Sequence changes in a minibinder designed against Mucilaginibacter LpoB

Target sequence: MKKIILPIIAAFIISGCADNKAQEKAALDSVLAIHEKVMGSDESLLKNKTLLDSLLKKDTTALLKDSVTRHLSEVINADSAMDNWMHNFDADLTGKLPVERMIYLRSQKKMITKVDSQINAALLASDRYLKNMKMK

Starting binder sequence: SRAREVYEEVRQLIRRHLRTLNPRYARYLRQQLGRLLRQYRQYQQNPGAISEEQMEQHLRKFYALVEAIIERYQ

Structure prediction before any mutation:
């Protein structure tokens, strides 16, 4: 009884540690996969920013300046949101308990997903705007 | 400059580890490095667009990410 209980407890502890590392790795991989997708938008963000910048420098009416500025701001804000997420993301997780690491990684997945949504909205709106202005 | 010094540190870290990293993480880090290098080129060509301090912070954050992956998630 005692000898059997000791190996079972040790196996459970070892399995628990391996299970935690595997869960953390899977959660990290999820976060990084979304961030990888988000970074796929880099060239589109830069292109639309450049086109909006050039349109803003033209001799245009106050109404056109306001609409160009609005779309430009959203593209800039979306790119900044990605940089801010990358700046604040802590992949090291040293000093967190395993449950805290999982809570953190799930939260970061939600945050990078919101960044992805913000980027897609900014690109969709600016793409439509730039097509209407004969820029794309 | 400090941004240039950190940039060289990042290059050395990548040289040491990228070929032996798990391919999943190597692909991700290569993409993030691509974005970082584009920002660094813009910093060199147009210093007013990104401050040296901001560029240094981006580079140090990437360095820390690579270290964390090597030490913890390899």
């Amino acid at each position: 009884m005692k000898k059997i209980i000791l190996p079972i407890i040790a196996a459970f502890i070892i399995s628990g540690c391996a299970d935690n590392k595997a869960q953390e790795k899977a959660a990290l991989d999820s976060v990084l996969a979304i961030h990888e997708k988000v970074m796929g938008s880099d060239e589109s963000l830069l292109k639309n920013k450049t086109l909006l910048d050039s349109l803003l420098k033209k001799d245009t009416t106050a109404l056109l300046k306001d609409s160009v500025t609005r779309h430009l701001s959203e593209v800039i804000n979306a790119d900044s949101a990605m940089d801010n997420w990358m700046h604040n993301f802590d992949a090291d997780l040293t000093g967190k308990l395993p449950v805290e690491r999982m809570i953190y990684l799930r939260s970061q997945k939600k945050m990078i997903t919101k960044v992805d949504s913000q980027i897609n909205a900014a690109l969709l709106a600016s793409d439509r705007y730039l097509k209407n202005m004969k820029m794309k | 400059s400090r941004a240039r010094e950190v940039y060289e540190e990042v290059r050395q870290l990548i040289r040491r580890h990228l070929r032996t990293l798990n391919p999943r993480y190597a692909r991700y880090l290569r993409q993030q490095l691509g974005r970082l290098l584009r920002q660094y080129r813009q910093y060199q060509q147009n210093p007013g667009a990104i401050s040296e301090e901001q560029m240094e912070q981006h580079l140090r954050k990437f360095y820390a990410l690579v270290e964390a992956i090597i030490e913890r998630y390899q």

The target is the PBP1b-binding outer membrane lipoprotein LpoB from Mucilaginibacter, or possibly one domain of it. The site comprises two helical stretches, L28 to L45 and D79 to N88, and the loop that follows, F89 to D92. It mixes nonpolar target side chains (L32, M39, M82, M86, F89) with many acidic ones (D29, E36, D42, D79, D83). The 74-residue binder meets this surface with its second and third helices.

All structures and outcomes here are computed rather than measured, with each mutation's effect inferred from how favorably the predicted interface is rated. Every mutant is made from, and compared with, the best design so far, called the parent sequence. Residues belong to the binder unless identified as the target's.

(1) Q32N, in helix 2, ranks better than the starting sequence. Q32 lies against target H35, M39 and M86, whereas asparagine, with the same amide on a shorter chain, touches only target M39. A smaller residue may fit more easily here, although the contacts alone do not explain the gain. Q32N is carried forward in the parent sequence.

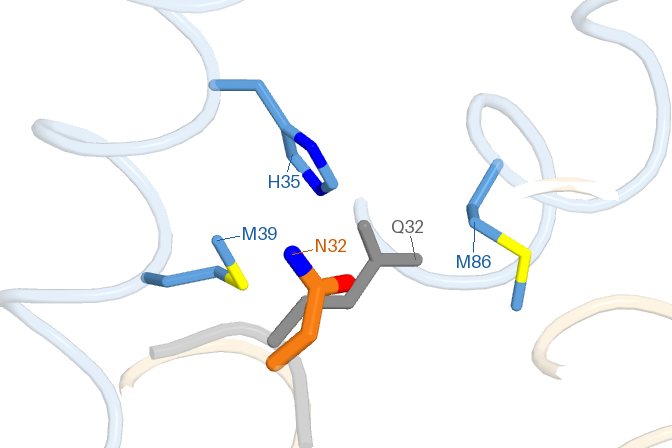
Q32N beside target H35, M39 and M86, with the old side chain in gray, the new one in orange and target residues in blue. Each close-up shows one of several predicted models, with close polar atoms joined by dashes; only those that persist from model to model count as bonds in the text.

(2) R35M with R72W has a strongly negative predicted effect. In helix 2, R35 forms salt bridges with target D42, D79 and D83; methionine gives these up and rests against target M39 and M82. In helix 3, R72 only grazes the target in the parent sequence, while W72 lies against target E24 and K25. The pose shifts. Loss of the salt bridges is a plausible cause, but the two mutations are not separated.

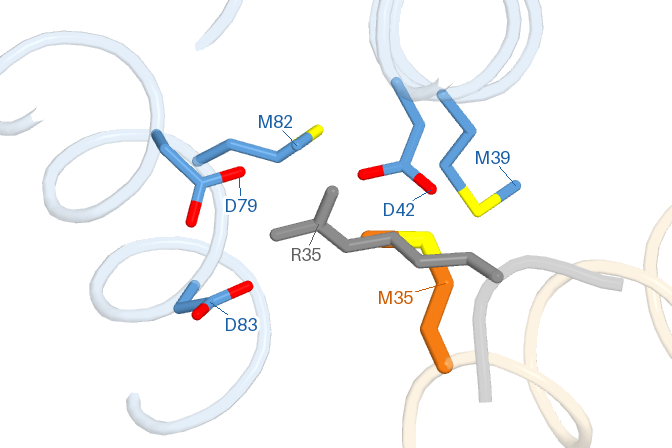
R35M with target M39, D42, D79, M82 and D83.

(3) The double mutant R24S, L65D ranks far worse. In the parent sequence, R24 in helix 2 pairs with target E36, and L65 in helix 3 sits against target M86 and F89. The mutant cannot be placed reliably, so its contacts are unknown. Removing a salt bridge, placing a carboxylate against nonpolar side chains, or both could be responsible.

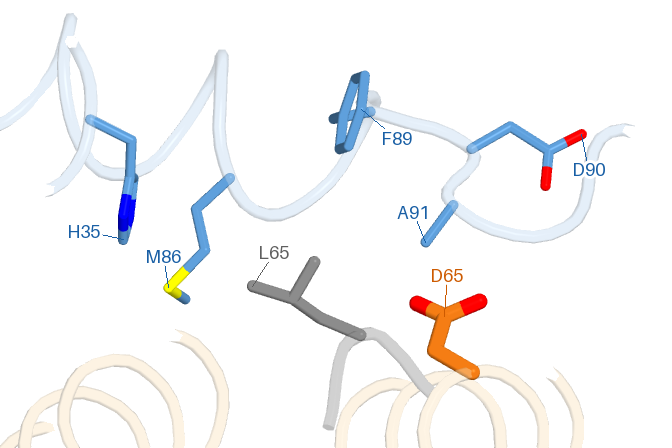
L65D with target H35, M86, F89, D90 and A91.

(4) For R35H, the predicted effect is negative. Histidine still touches target M82 and hydrogen bonds to target D42 and D83, but the salt bridges and the contact with target D79 disappear. A short, mostly neutral ring probably spans this acidic cluster less well than arginine does.

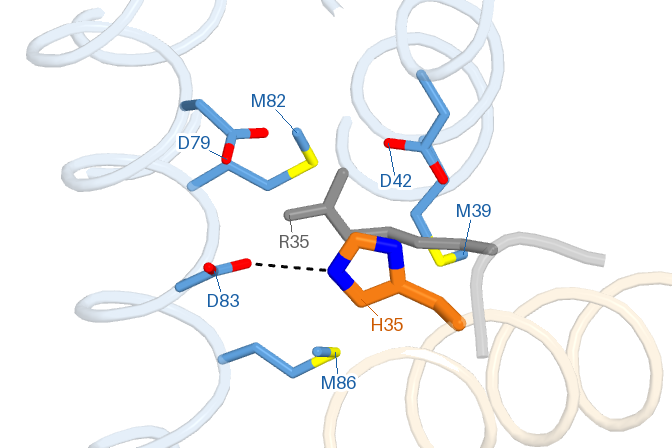
R35H among target M39, D42, D79, M82, D83 and M86.

(5) R35Y leaves the ranking essentially unchanged. Tyrosine lies along target M39, D42 and M82 and hydrogen bonds to target D83, which loses its bond to binder Q39. A positive charge is therefore not indispensable at position 35: broad packing combined with a polar tip appears to compensate for the salt bridges. The parent sequence keeps R35.

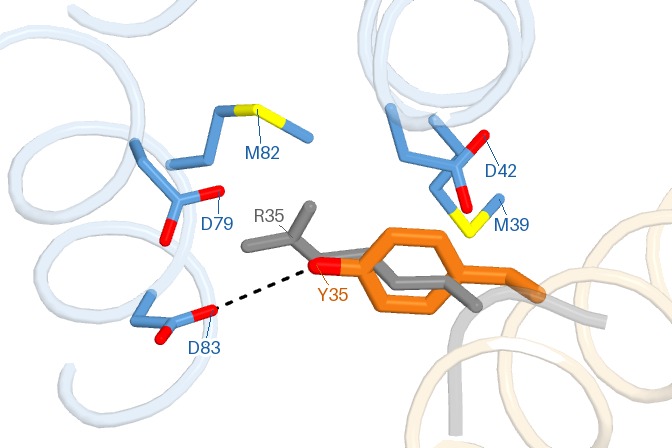
R35Y beside target M39, D42, D79, M82 and D83.

(6) R35W ranks worse than the parent sequence. Despite its size, tryptophan only brushes target M39, D42, M82 and D83. Elsewhere, Q39 loses its hydrogen bond to target D83, and L65 its contact with target M86. The comparison with tyrosine suggests that an aromatic ring serves here only if it can settle against the surface and offer a polar contact.

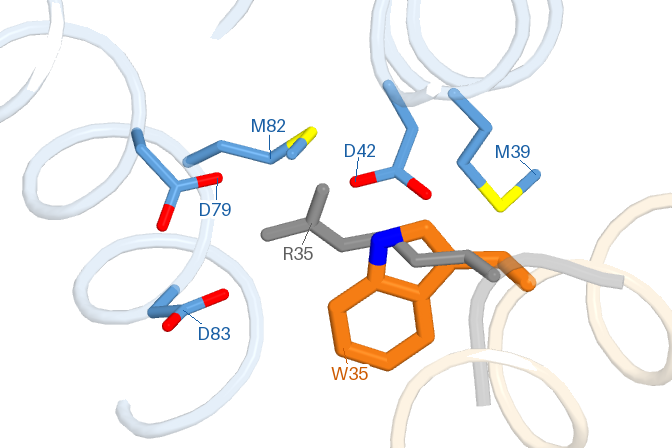
R35W with target M39, D42, D79, M82 and D83.

(7) The predicted effect of R35E is large and negative. In place of the arginine salt bridges, glutamate brings a negative charge close to target D83, and the binder adopts a different pose. Repulsion from the acidic cluster is the likely reason that this mutant fares worse than the single mutants with neutral rings.

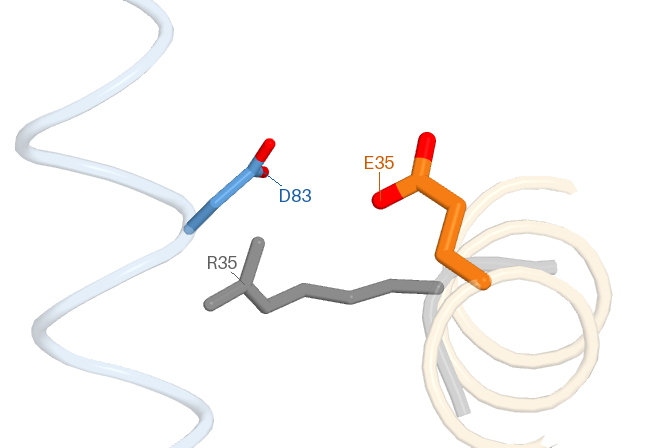
R35E near target D83, with the old binder laid onto the new pose.

(8) K61T combined with A68R ranks far worse. Both positions are in helix 3, where K61 rests on target M86 and H87, and A68 on target loop residues A91 and D92. No dependable binding arrangement is predicted for the mutant. Threonine lacks the reach of lysine and arginine may crowd the loop, but neither explanation is tested alone.

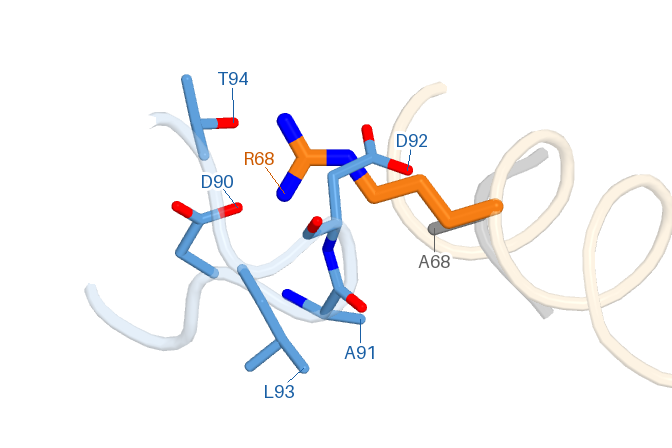
A68R beside target D90, A91, D92, L93 and T94, with the mutant laid onto the earlier design's pose.

(9) Y28R, in helix 2, has a negative predicted effect. Y28 lies across target L32, H35, E36 and M39 and hydrogen bonds to that histidine. The mutant takes a different pose, in which R28 forms salt bridges with target D42, D79 and D83, the partners of R35 in the parent sequence. The acidic cluster may attract the added arginine and draw the binder out of a more favorable alignment.

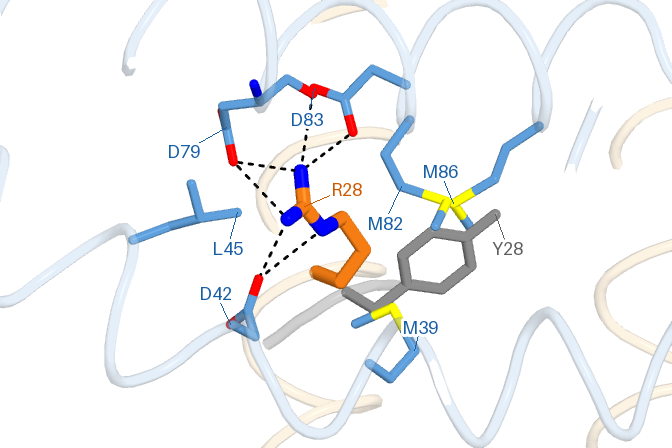
Y28R with target M39, D42, D79, M82, D83 and M86, with the old binder laid onto the new pose.

(10) A68T ranks about level with the parent sequence. Threonine exchanges alanine's packing against target A91 and D92 for a hydrogen bond to the backbone of target A91. Nearby, L65 gains contact with target A91 and loses it with target M86. These exchanges appear to balance, and the mutation is not retained.

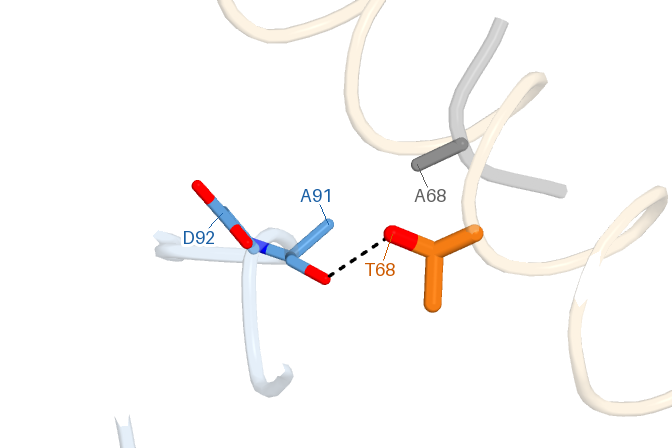
A68T beside target A91 and D92.

(11) Together, R19N and F62Y have a positive predicted effect. Position 19 lies in a loop and makes no persistent target contact with either side chain. Position 62, in helix 3, rests on target M86 with or without the added hydroxyl. The pose shifts, however: Y28 and Q31 gain hydrogen bonds to the backbone of target L32 and M39, respectively, and R35 reaches target M86, while Y25 leaves target K25 and D29. This reseating may account for the gain, which cannot be assigned to either mutation. Both join Q32N in the parent sequence.

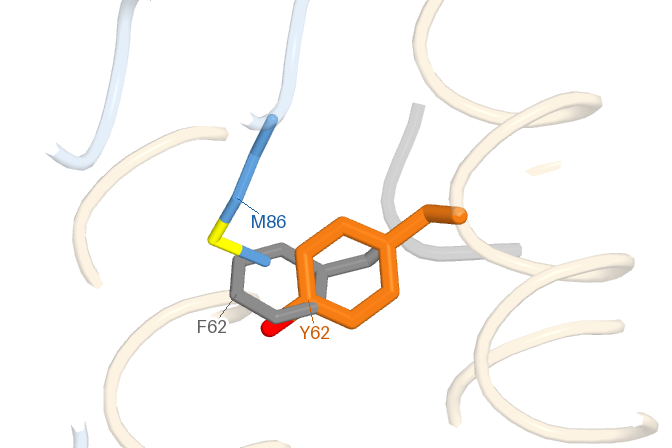
F62Y beside target M86.

(12) R72K is predicted to be neutral. In the new parent sequence, R72 runs along target D29, L32 and A33 and forms a salt bridge with target E36. Lysine keeps the contacts with target D29 and L32 but not the bridge, suggesting that this ion pair contributes little. R72 stays.

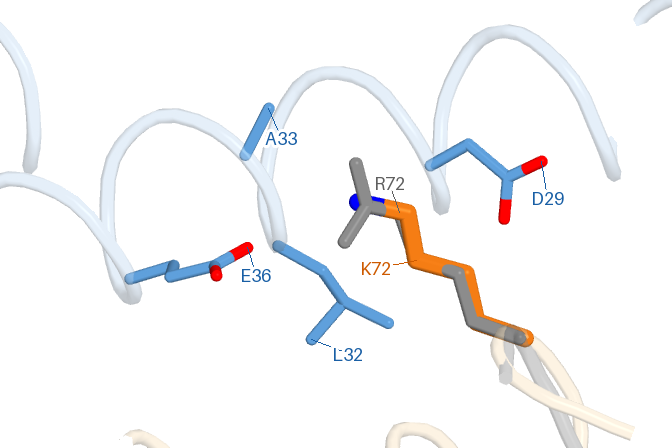
R72K with target D29, L32, A33 and E36.

(13) With K61R, the ranking hardly moves. Both side chains hydrogen bond to the backbone of target H87 and lie against target D90, so either long, basic residue seems to suit the start of the target loop. Hydrogen bonds from Q31 and H58 are lost without evident cost. The mutation is not carried forward.

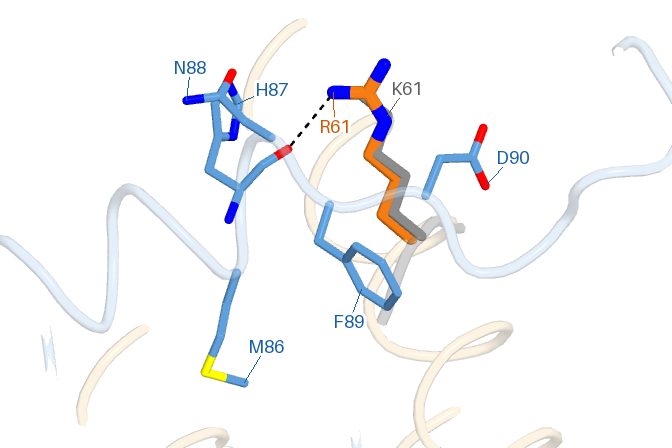
K61R alongside target M86, H87, N88, F89 and D90.

(14) Pairing Q39E with L65Y gives a strongly negative predicted effect. In the parent sequence, Q39 in helix 2 hydrogen bonds to target D83, and L65 touches target F89. The mutant's position on the target is uncertain. Glutamate could be repelled by the aspartate, and tyrosine could be too bulky or polar for the leucine site; their separate effects are unknown.

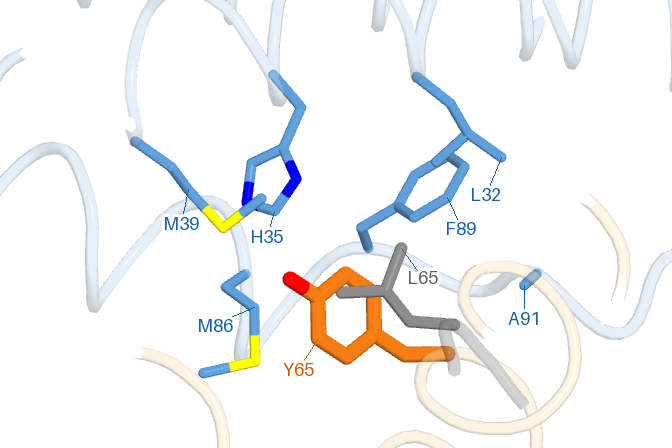
L65Y among target L32, H35, M39, M86, F89 and A91.

(15) Y28A ranks much the same as the parent sequence. Alanine retains only a contact with target E36, giving up tyrosine's hydrogen bonds and its packing against target H35 and M39. L65 gains contacts with target H35 and M86, which may compensate. Although Y28 is kept, its ring appears dispensable in this background, so the earlier Y28R result may owe more to the added arginine than to the missing tyrosine.

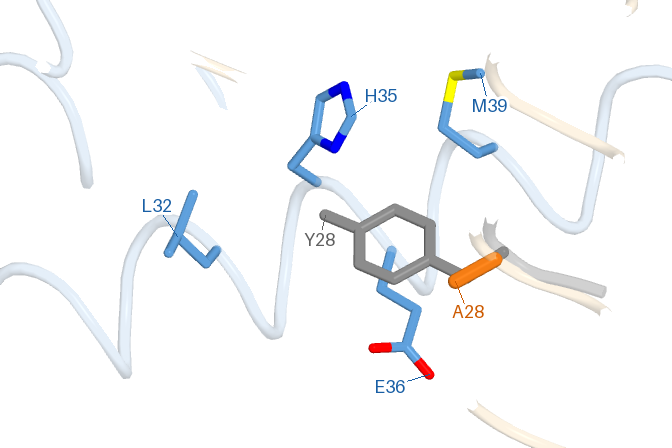
Y28A with target L32, H35, E36 and M39.

(16) The mutant carrying I69M and R72N ranks worse. In helix 3, I69 only skims target L32 and H35, whereas methionine settles against target L32. N72 hydrogen bonds to target D29 and, through its backbone, to target K25, but lacks arginine's contacts with target A33 and E36. R35 also loses contact with target M86. Since lysine is tolerated at position 72, length or charge may matter there, but I69M could equally be responsible.

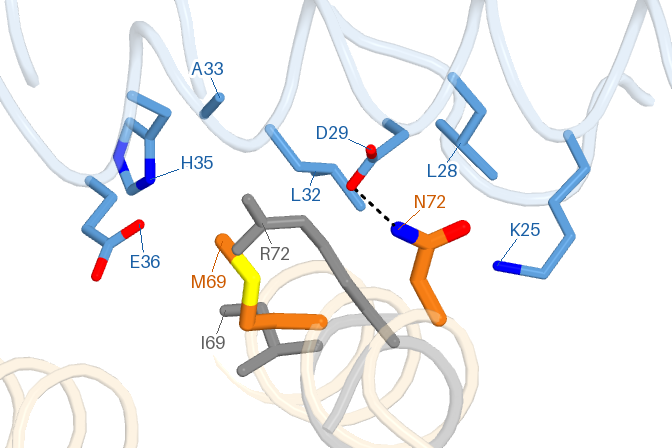
R72N and I69M with target K25, D29, L32, A33, H35 and E36.

(17) For K61L with L65A, the predicted effect is strongly negative. Leucine cannot make lysine's hydrogen bond to the backbone of target H87, and alanine removes most of the side chain that meets target F89. The prediction yields no reliable complex. Both mutations plausibly weaken the hold of helix 3 near the target loop, in unknown proportions.

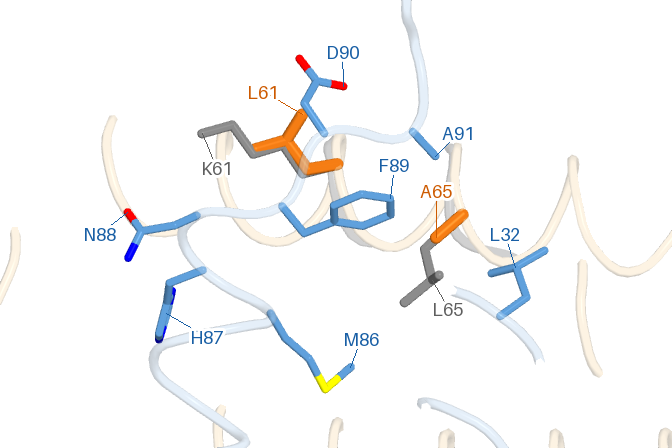
K61L and L65A near target M86, H87, F89 and D90, with the mutant laid onto the earlier design's pose.

(18) H58N with Y73N makes no appreciable difference to the ranking. In helix 3, N58 preserves histidine's hydrogen bond to target H87 but not its contact with target M86. Y73 hydrogen bonds to target E36, whereas N73 has no stable partner. New contacts from Q39 and K61 to target H87 may offset these losses. Neither mutation is retained.

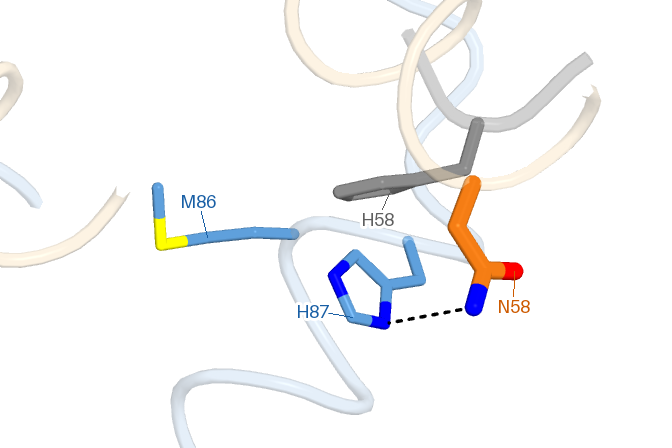
H58N beside target M86 and H87.

The best design overall is mutant 11, which carries R19N, Q32N and F62Y. It ranks far better than the starting sequence, and its interface is predicted with confidence.

Final binder sequence: SRAREVYEEVRQLIRRHLNTLNPRYARYLRQNLGRLLRQYRQYQQNPGAISEEQMEQHLRKYYALVEAIIERYQ

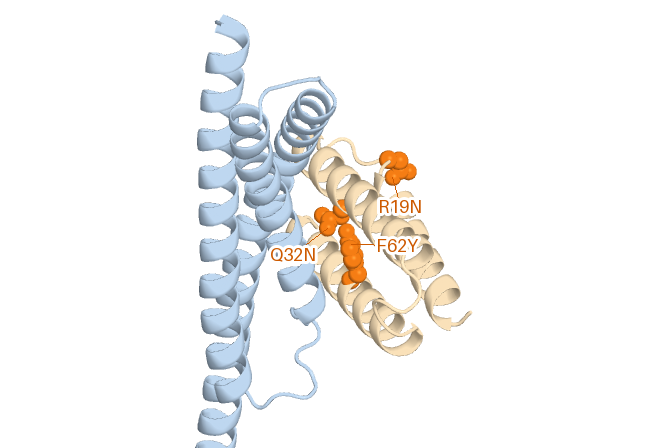
The final complex, with the target in pale blue, the binder in pale orange and side chains that differ from the start as orange spheres.

On helix 2, the predictions favor side chains that cover the target's methionines while offering basic or neutral polar groups to its acids. Position 35 is the clearest case: arginine lies over target M39, M82 and M86 and pairs with target D42, D79 and D83. Tyrosine does about as well, histidine and tryptophan worse, and glutamate far worse, which suggests a need for reach, close packing and a hydrogen bond donor. Asparagine is preferred to glutamine at position 32, beside target M39. R24, R38 and Q39 add polar contacts with target E36, D42 and D83, respectively, though none is tested alone.

On helix 3, the predictions favor keeping leucine at position 65 against target F89, lysine or arginine at 61 and 72, and a small residue such as alanine or threonine at 68. Every mutant that replaces L65 or removes the charge at 61 lacks a reliable pose, although each carries a second mutation. Y62 against target M86 is favored in combination with N19. Positions 28, 58 and 73 accept smaller residues despite their modelled contacts. The changes to avoid are acidic residues facing the target's aspartate cluster, an arginine at 28 that may compete for that cluster, and disruption of the contacts around target H87 and F89.